# A nanobody against a Sphingomonas peptidase

Target, a peptidase from Sphingomonas: MAIRISRYVLNGIKSLSADAAPREACGLLFGEGATIADFSVTQNVAANPHRHFEIDPAALFAALRAERRGGPRIQGYWHSHPSGDAQPSITDGAMAAPDGKLWAIVAAGEVLCWRAGGEGLHGRFMPVAFVEADEPSV

Starting nanobody, numbered sequentially along its chain: EVQLQASGGGLVQPGGSLRLSCAASGINKYLYSMSWYRQAPGKQREVVATIIGRRITEYQDSVEGRFTISRDMAKNTVYLQMNSLKPEDTAVYFCNAENQVDKKVQYWGQGTQVTVSS

Modelled complex:
Amino acid sequence: MAIRISRYVLNGIKSLSADAAPREACGLLFGEGATIADFSVTQNVAANPHRHFEIDPAALFAALRAERRGGPRIQGYWHSHPSGDAQPSITDGAMAAPDGKLWAIVAAGEVLCWRAGGEGLHGRFMPVAFVEADEPSV
Amino acid sequence: EVQLQASGGGLVQPGGSLRLSCAASGINKYLYSMSWYRQAPGKQREVVATIIGRRITEYQDSVEGRFTISRDMAKNTVYLQMNSLKPEDTAVYFCNAENQVDKKVQYWGQGTQVTVSS
């Protein structure tokens, strides 16, 4: 079954990706089951943010604390590729855990999704289809 | 030009309620967080409440359960609903926005006075 991603999330990550270019923007994806209903942007703390992303640990810990208290559940990550290539890089594959999390990559005004696992591109990413959705009731 | 315009302060009796608003312009509405800070006379400015994105909230212990931070994304506005106000909540309240897309940049609004007294 396809992932459902709210229009709010798609519009937000595209907007932030455009603002950040030529640097990679990044952040977290939140949702339940097959639905991604929310997101956050985080500082990209990578040594070379033009080519790589690394989520700011403070922002990650804040999201983990909220999840522990019954808040939004972390379903994955997003980042942008100013180069225009929406495929995960070799570096993305090396950094990703095979944990079943969703990876959304924004490039050239488009969003492609990938699931981190033990196979696929770079031995890590299987493509995932998604449909745009109105915000689910939360 | 980034502008944060805070409003909604006033004089209330103990146990009363106020709702602060802070409208943002000139900044991407999907920014990392917005926060309310307060500064009482003779004290340092302190964070009261933070909203990350639109749903992750954190509160200072002294206000948790009494204050609620929220956002209206269509209006690019953050709110602080303050209930069960106490004299120790008397302060100038400031809104703050943090952008993390490029780098951590903070923007500050003008303060709005909240006075809680009989």
């Amino acid at each position: 079954m396809a992932i459902r991603i709210s229009r709010y999330v798609l519009n937000g990550i595209k907007s932030l990706s455009a603002d950040a270019a030529p640097r990679e923007a990044c952040g977290l994806l939140f949702g339940e089951g097959a639905t991604i209903a929310d997101f956050s942007v985080t500082q990209n703390v990578a040594a070379n943010p033009h080519r790589h992303f690394e989520i700011d640990p403070a922002a990650l810990f804040a999201a983990l604390r909220a999840e522990r208290r019954g808040g939004p559940r972390i379903q994955g990550y997003w980042h942008s590729h100013p180069s225009g290539d929406a495929q995960p890089s070799i570096t993305d594959g090396a950094m990703a855990a095979p944990d079943g999390k969703l990876w959304a990559i924004v490039a050239a005004g488009e969003v492609l999704c990938w699931r981190a696992g033990g196979e696929g591109l770079h031995g890590r990413f299987m493509p995932v289809a998604f449909v745009e959705a109105d915000e689910p009731s939360v | 030009e980034v502008q944060l315009q805070a409003s909604g302060g006033g004089l209330v009796q103990p146990g009363g309620s106020l709702r602060l608003s802070c409208a943002a312009s000139g900044i991407n509405k999907y920014l990392y967080s917005m926060s309310w800070y307060r500064q009482a006379p003779g004290k340092q400015r302190e964070v009261v409440a933070t909203i990350i994105g639109r749903r992750i909230t954190e509160y200072q212990d002294s206000v948790e359960g009494r204050f609620t931070i929220s956002r209206d994304m269509a209006k690019n506005t953050v709110y602080l609903q303050m209930n069960s106000l106490k004299p120790e909540d008397t302060a100038v309240y400031f809104c703050n926005a943090e952008n993390q897309v490029d780098k951590k940049v903070q923007y500050w609004g003008q303060g709005t006075q909240v006075t809680v007294s009989s």

The structures and effects described here are model predictions, and none has been tested by experiment.

## CDR1 and CDR2 around the target's Tyr8

The first mutant has aspartate in place of the nanobody's Tyr30, valine in place of Ile52 and methionine in place of Val101. By the model, it is more likely to bind. Tyr30 spreads over the target's Tyr8, Asn11, Gly12, Ser15, Leu16 and Phe39, whereas the shorter Asp30 packs on Tyr8 and Phe39 and hydrogen-bonds to Tyr8. Met101 keeps the target's Ala20 and trades Asp19 for Val41, a good partner for a nonpolar chain. Position 52 stays peripheral. Elsewhere, the binder's Asn28 loses its hydrogen bonds and its Lys103 gains a salt bridge to the target's Asp56. The mutations share the credit, and all carry forward in the new incumbent, the best design so far.

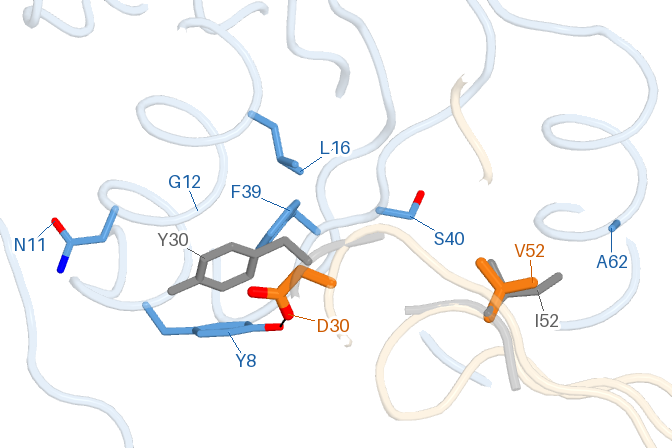
Aspartate in place of Tyr30 and valine in place of Ile52 near the target's Tyr8, Phe39 and Ser40, with old side chains gray, new ones orange and target residues blue. These views use one predicted model apiece and draw its polar contacts as dashes; a bond that most other predictions lack is treated as absent in the text.

Asparagine in place of Arg54, with tyrosine in place of Glu58, is expected to hurt badly. The incumbent's Arg54 packs on the target's Tyr8, hydrogen-bonds to the Ala37 backbone and forms salt bridges with Asp38 and Glu135, while its Glu58 pairs with the target's Arg65. Neutral replacements cannot make these ion pairs, which may be why no reliable pose emerges.

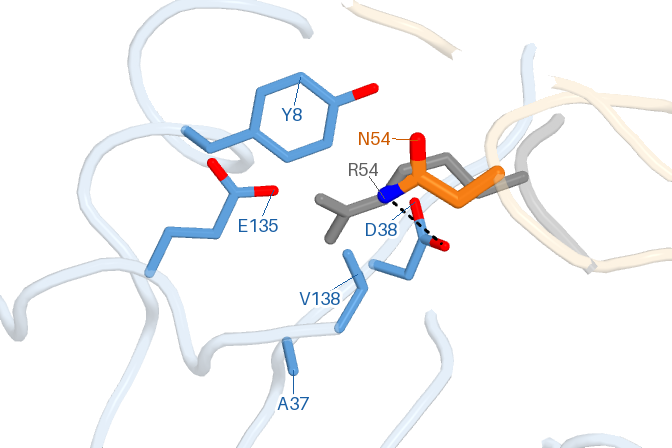
Asparagine in place of Arg54, with the target's Tyr8, Ala37, Asp38 and Glu135.

With tyrosine in place of Asn28, tryptophan in place of Asp30 and lysine in place of Glu58, the nanobody is far less likely to bind, by the model. Its placement becomes uncertain. Lys58 could repel the target's Arg65, and the new rings might crowd the surface around Tyr8 and Leu16, although the starting design accommodates tyrosine at 30.

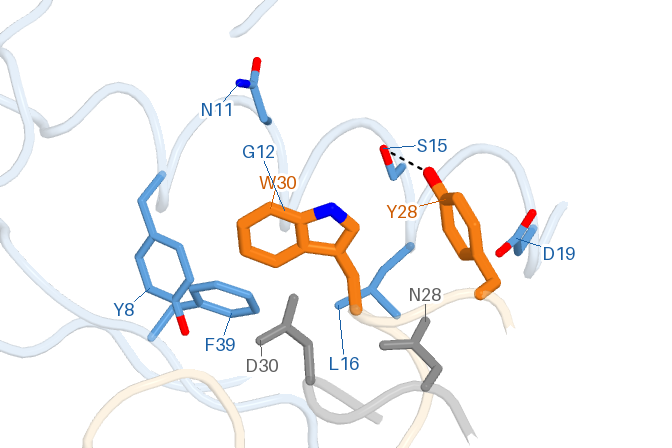
Tryptophan in place of Asp30 and tyrosine in place of Asn28, near the target's Tyr8, Leu16, Asp19 and Phe39.

Glutamate in place of Asp30, isoleucine in place of Val52 and serine in place of Arg54 are together expected to hurt greatly. Glu30 retains its packing but loses the hydrogen bond to the target's Tyr8, and Ile52 makes no lasting contact. Ser54 only grazes the target's Asp38, so the vanished arginine network is a likely cause.

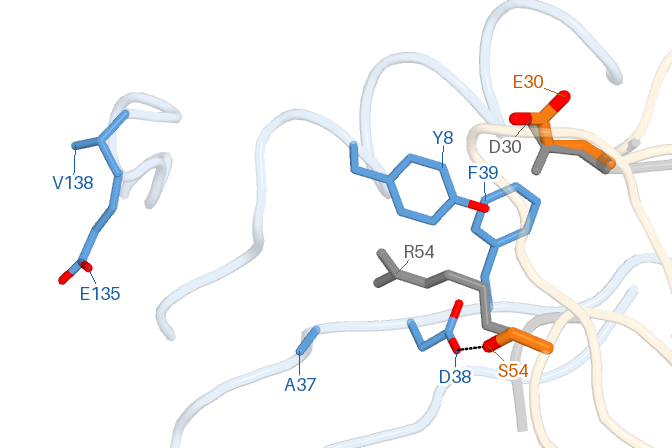
Glutamate in place of Asp30 and serine in place of Arg54, with the target's Tyr8, Asp38, Phe39 and Glu135.

## CDR2 and CDR3 along the target's strands

Glutamate in place of both Arg54 and Thr57 makes binding far less likely in the model. Neither glutamate settles against the target, and the binder's Ile56 leaves the target's Phe30. Position 54 now carries the same charge as its former partners, Asp38 and Glu135, so repulsion is plausible.

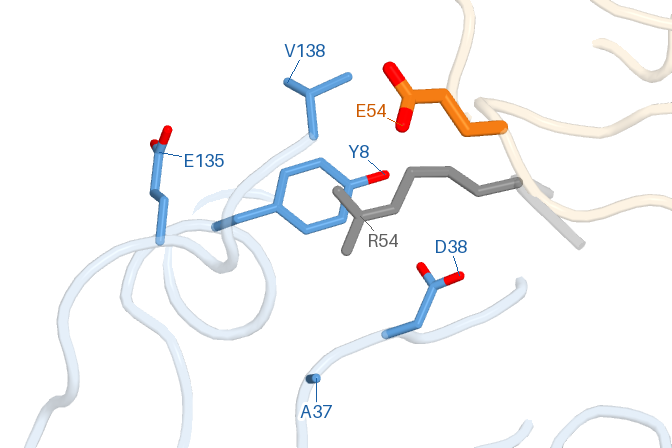
Glutamate in place of Arg54, with the target's Asp38 and Glu135.

The next mutant has valine in place of Arg55 and glutamine in place of Met101, and is expected to hurt severely. Val55 rests on the target's Pro72, as the arginine does. Gln101 keeps the target's Val41 but loses Ala20. A polar amide may suit that nonpolar patch poorly, though so small a contact change hardly explains the size of the setback.

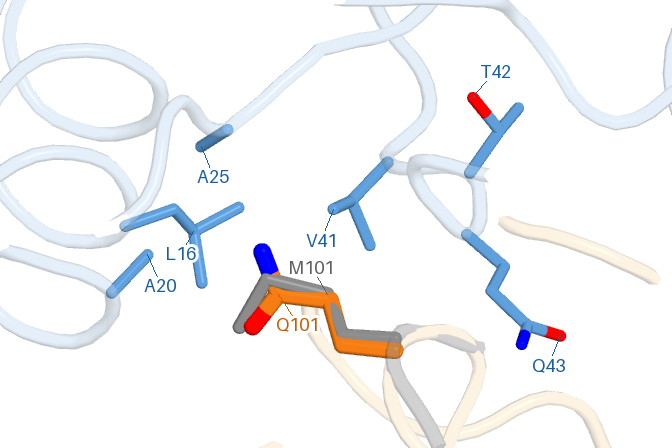
Glutamine in place of Met101, near the target's Ala20 and Val41.

Glycine in place of each of Arg54, Arg55 and Lys103 leaves the nanobody less likely to bind, by the model. The salt bridges to the target's Asp38, Glu135 and Asp56 disappear. However, Gly54 makes a backbone hydrogen bond with the target's Phe39, and the binder's Ile56 gains packing on Ala66 and Pro72. These contacts may explain why the loss is milder than in the earlier Arg54 mutants.

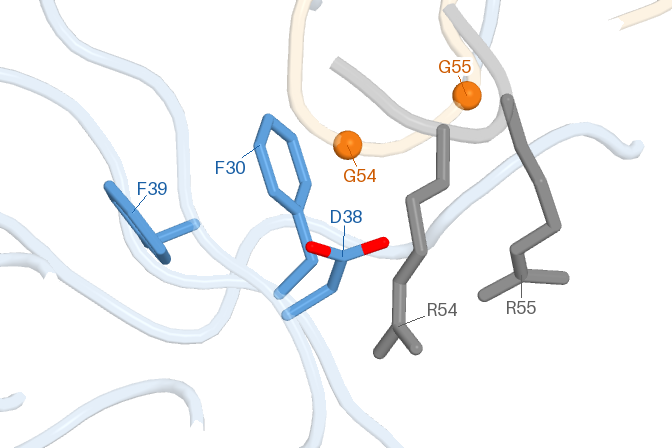
Glycine in place of Arg54 and Arg55, with the old binder laid onto the new pose beside the target's Phe30, Asp38 and Phe39.

Leucine in place of Ile56, with glutamine in place of Glu58, is expected to make little difference. Position 56 moves from the target's Phe30 to Ala63, and Gln58 exchanges the Arg65 salt bridge for packing on Ala62. That bridge therefore appears dispensable here, unless the leucine offsets its loss. The incumbent stays.

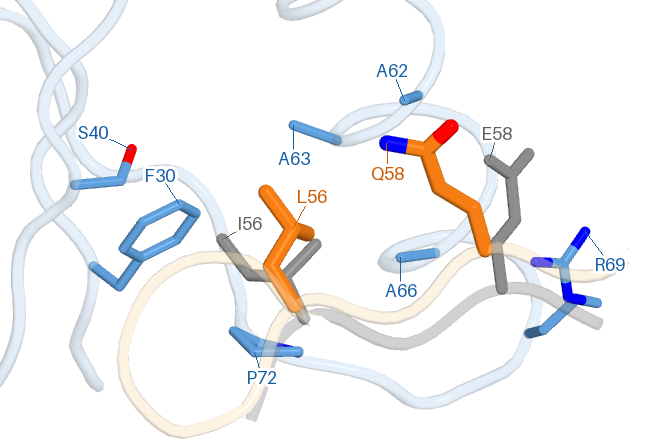
Leucine in place of Ile56 and glutamine in place of Glu58, with the target's Phe30, Ala62 and Ala63.

## The CDR loops and the target's helices

By the model, a mutant with asparagine in place of Asp30, isoleucine in place of Leu31 and glutamine in place of Arg55 is much less likely to bind. Asn30 still hydrogen-bonds to the target's Tyr8 but no longer packs on it. Ile31 keeps the target's Leu16, and Gln55 keeps Pro72. The contacts offer little explanation for so large a drop.

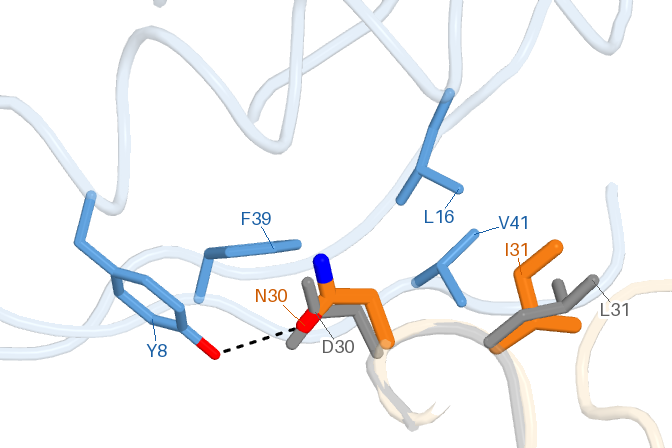
Asparagine in place of Asp30 and isoleucine in place of Leu31, with the target's Tyr8, Leu16 and Phe39.

Alanine in place of Val52 and tryptophan in place of Tyr59 are expected to do considerable harm. Ala52 loses a faint contact with the target's Ser40, while the larger Trp59 packs on Arg69, which also gains a salt bridge from the binder's Asp61. The binder's Arg55 picks up Phe30 and Asp38, but Asp30, Arg54 and Ile56 lose packing on the target's Tyr8, Asp38 and Phe30, respectively. The new contacts seem to come at the expense of more valuable ones.

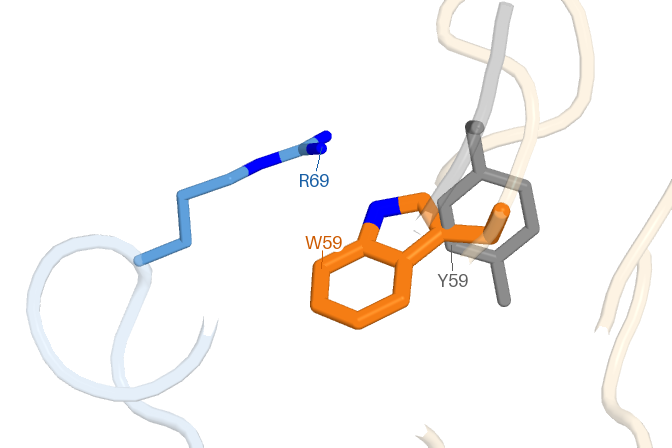
Tryptophan in place of Tyr59, beside the target's Arg69.

Tyrosine in place of Leu31, leucine in place of Thr57 and asparagine in place of Glu58 sharply lower the modelled likelihood of binding. No dependable pose is found. The incumbent's Leu31 packs on the target's Leu16, where a ring may be too bulky. Thr57 merely brushes the target's Ala66, and neutralizing position 58 has been tolerated with glutamine, so charge loss alone is an unconvincing explanation.

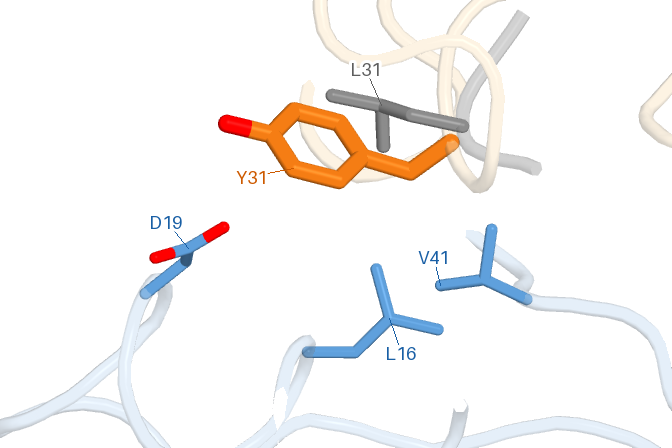
Tyrosine in place of Leu31, near the target's Leu16, Asp19 and Val41.

A mutant with tryptophan in place of Arg54, threonine in place of Gln100 and tyrosine in place of Lys103 is expected to hurt greatly, and the model cannot place it with confidence. The incumbent's Gln100 packs on the target's Val41 and makes a backbone hydrogen bond with Gln43, which a branched threonine might disturb. Aromatic rings also cannot reproduce the salt bridges of Arg54 and Lys103.

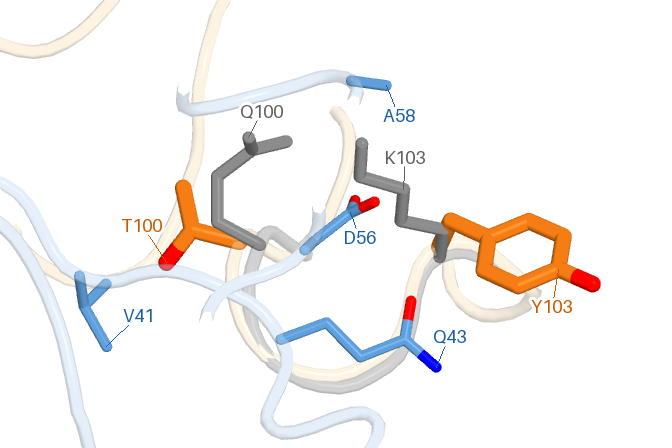
Threonine in place of Gln100 and tyrosine in place of Lys103, with the mutant laid onto the earlier design's pose near the target's Val41, Gln43 and Asp56.

## CDR2 near the target's Phe30, and the CDR3 tip

Leucine in place of Ile56, now with valine in place of Thr57, is expected to help. Where the isoleucine packs only on the target's Phe30, Leu56 also reaches Ala63 and Pro72, apparently filling this nonpolar patch better. Val57, like the threonine, just skims the target's Ala66. Because the earlier Leu56 mutant makes little difference, the benefit may depend on Val57 or on keeping Glu58. Both mutations carry forward in the new incumbent.

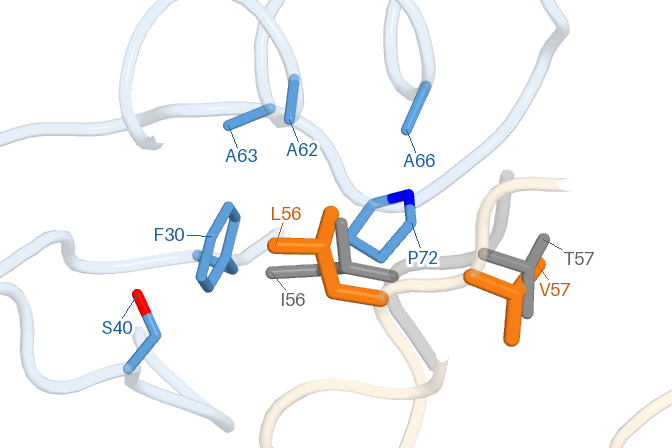
Leucine in place of Ile56 and valine in place of Thr57, with the target's Phe30, Ala63, Ala66 and Pro72.

Histidine in place of Arg55, with glutamine in place of Glu58, makes this incumbent less likely to bind, by the model. Position 55 remains in light contact with the target's Asp38 and Pro72, but Gln58 gives up the Arg65 salt bridge and Leu56 loses the target's Phe30. Leu56 misses that ring in both Gln58 mutants, suggesting that Glu58 helps position the loop.

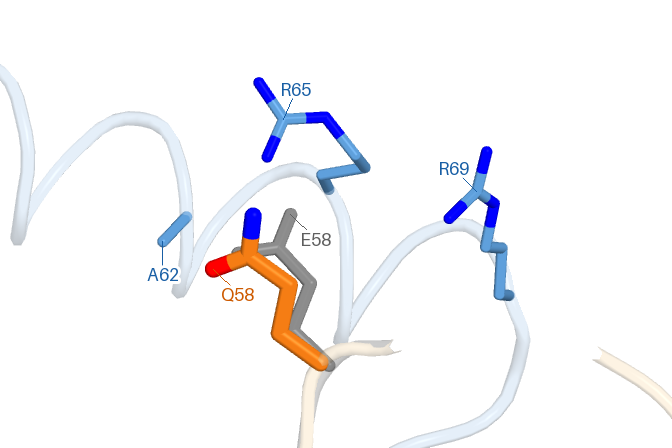
Glutamine in place of Glu58, with the target's Ala62, Arg65 and Arg69.

Asparagine in place of Arg54, with leucine in place of Met101, is expected to hurt badly. The model again finds no trustworthy pose. Leucine preserves the nonpolar character facing the target's Ala20 and Val41, so the missing arginine is the stronger suspect, though neither mutation is tested alone.

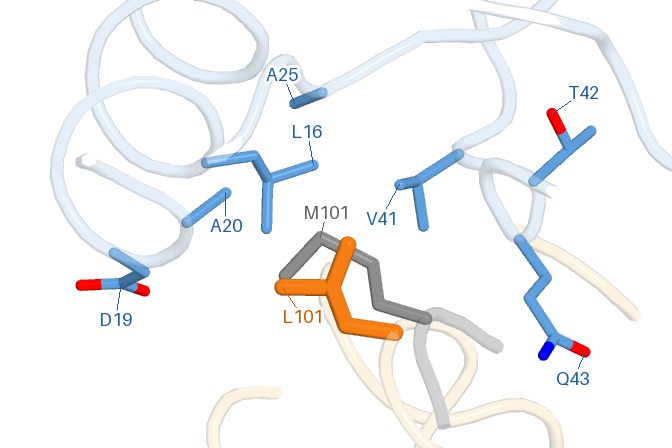
Leucine in place of Met101, near the target's Ala20 and Val41.

## The interface as a whole

The best design carries Asp30, Val52, Leu56, Val57 and Met101. By the model, it is far more likely to bind than the starting nanobody, and its interface is predicted with confidence.

Final sequence: EVQLQASGGGLVQPGGSLRLSCAASGINKDLYSMSWYRQAPGKQREVVATIVGRRLVEYQDSVEGRFTISRDMAKNTVYLQMNSLKPEDTAVYFCNAENQMDKKVQYWGQGTQVTVSS

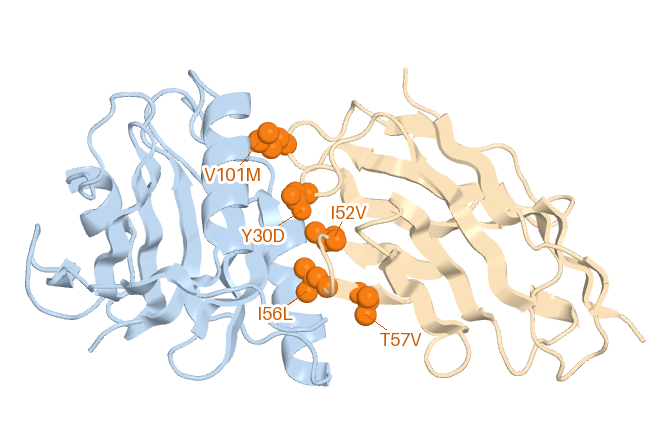
The final complex, with the target pale blue, the binder pale orange and side chains that differ from the start as orange spheres.

The predictions favor a long, positive side chain at binder position 54, facing the target's Asp38 and Glu135. Every mutant lacking this arginine fares worse, though always alongside other mutations. Further charge pairs join the binder's Glu58, framework Glu64 and Lys103 to the target's Arg65, Arg69 and Asp56, respectively.

The nonpolar patches favor aliphatic binder residues: Leu56 against the target's Phe30, Ala63 and Pro72, Met101 against Ala20 and Val41, and Leu31 against Leu16. The binder's short Asp30 suits the target's Tyr8, and its Gln100 supplies packing on Val41 and a backbone bond to Gln43.

The predictions discourage reversing the charge at binder positions 54 or 58, and combinations that add bulky rings to the loops. They also favor keeping Arg55, since every mutant replacing it is expected to hurt despite its modest contacts.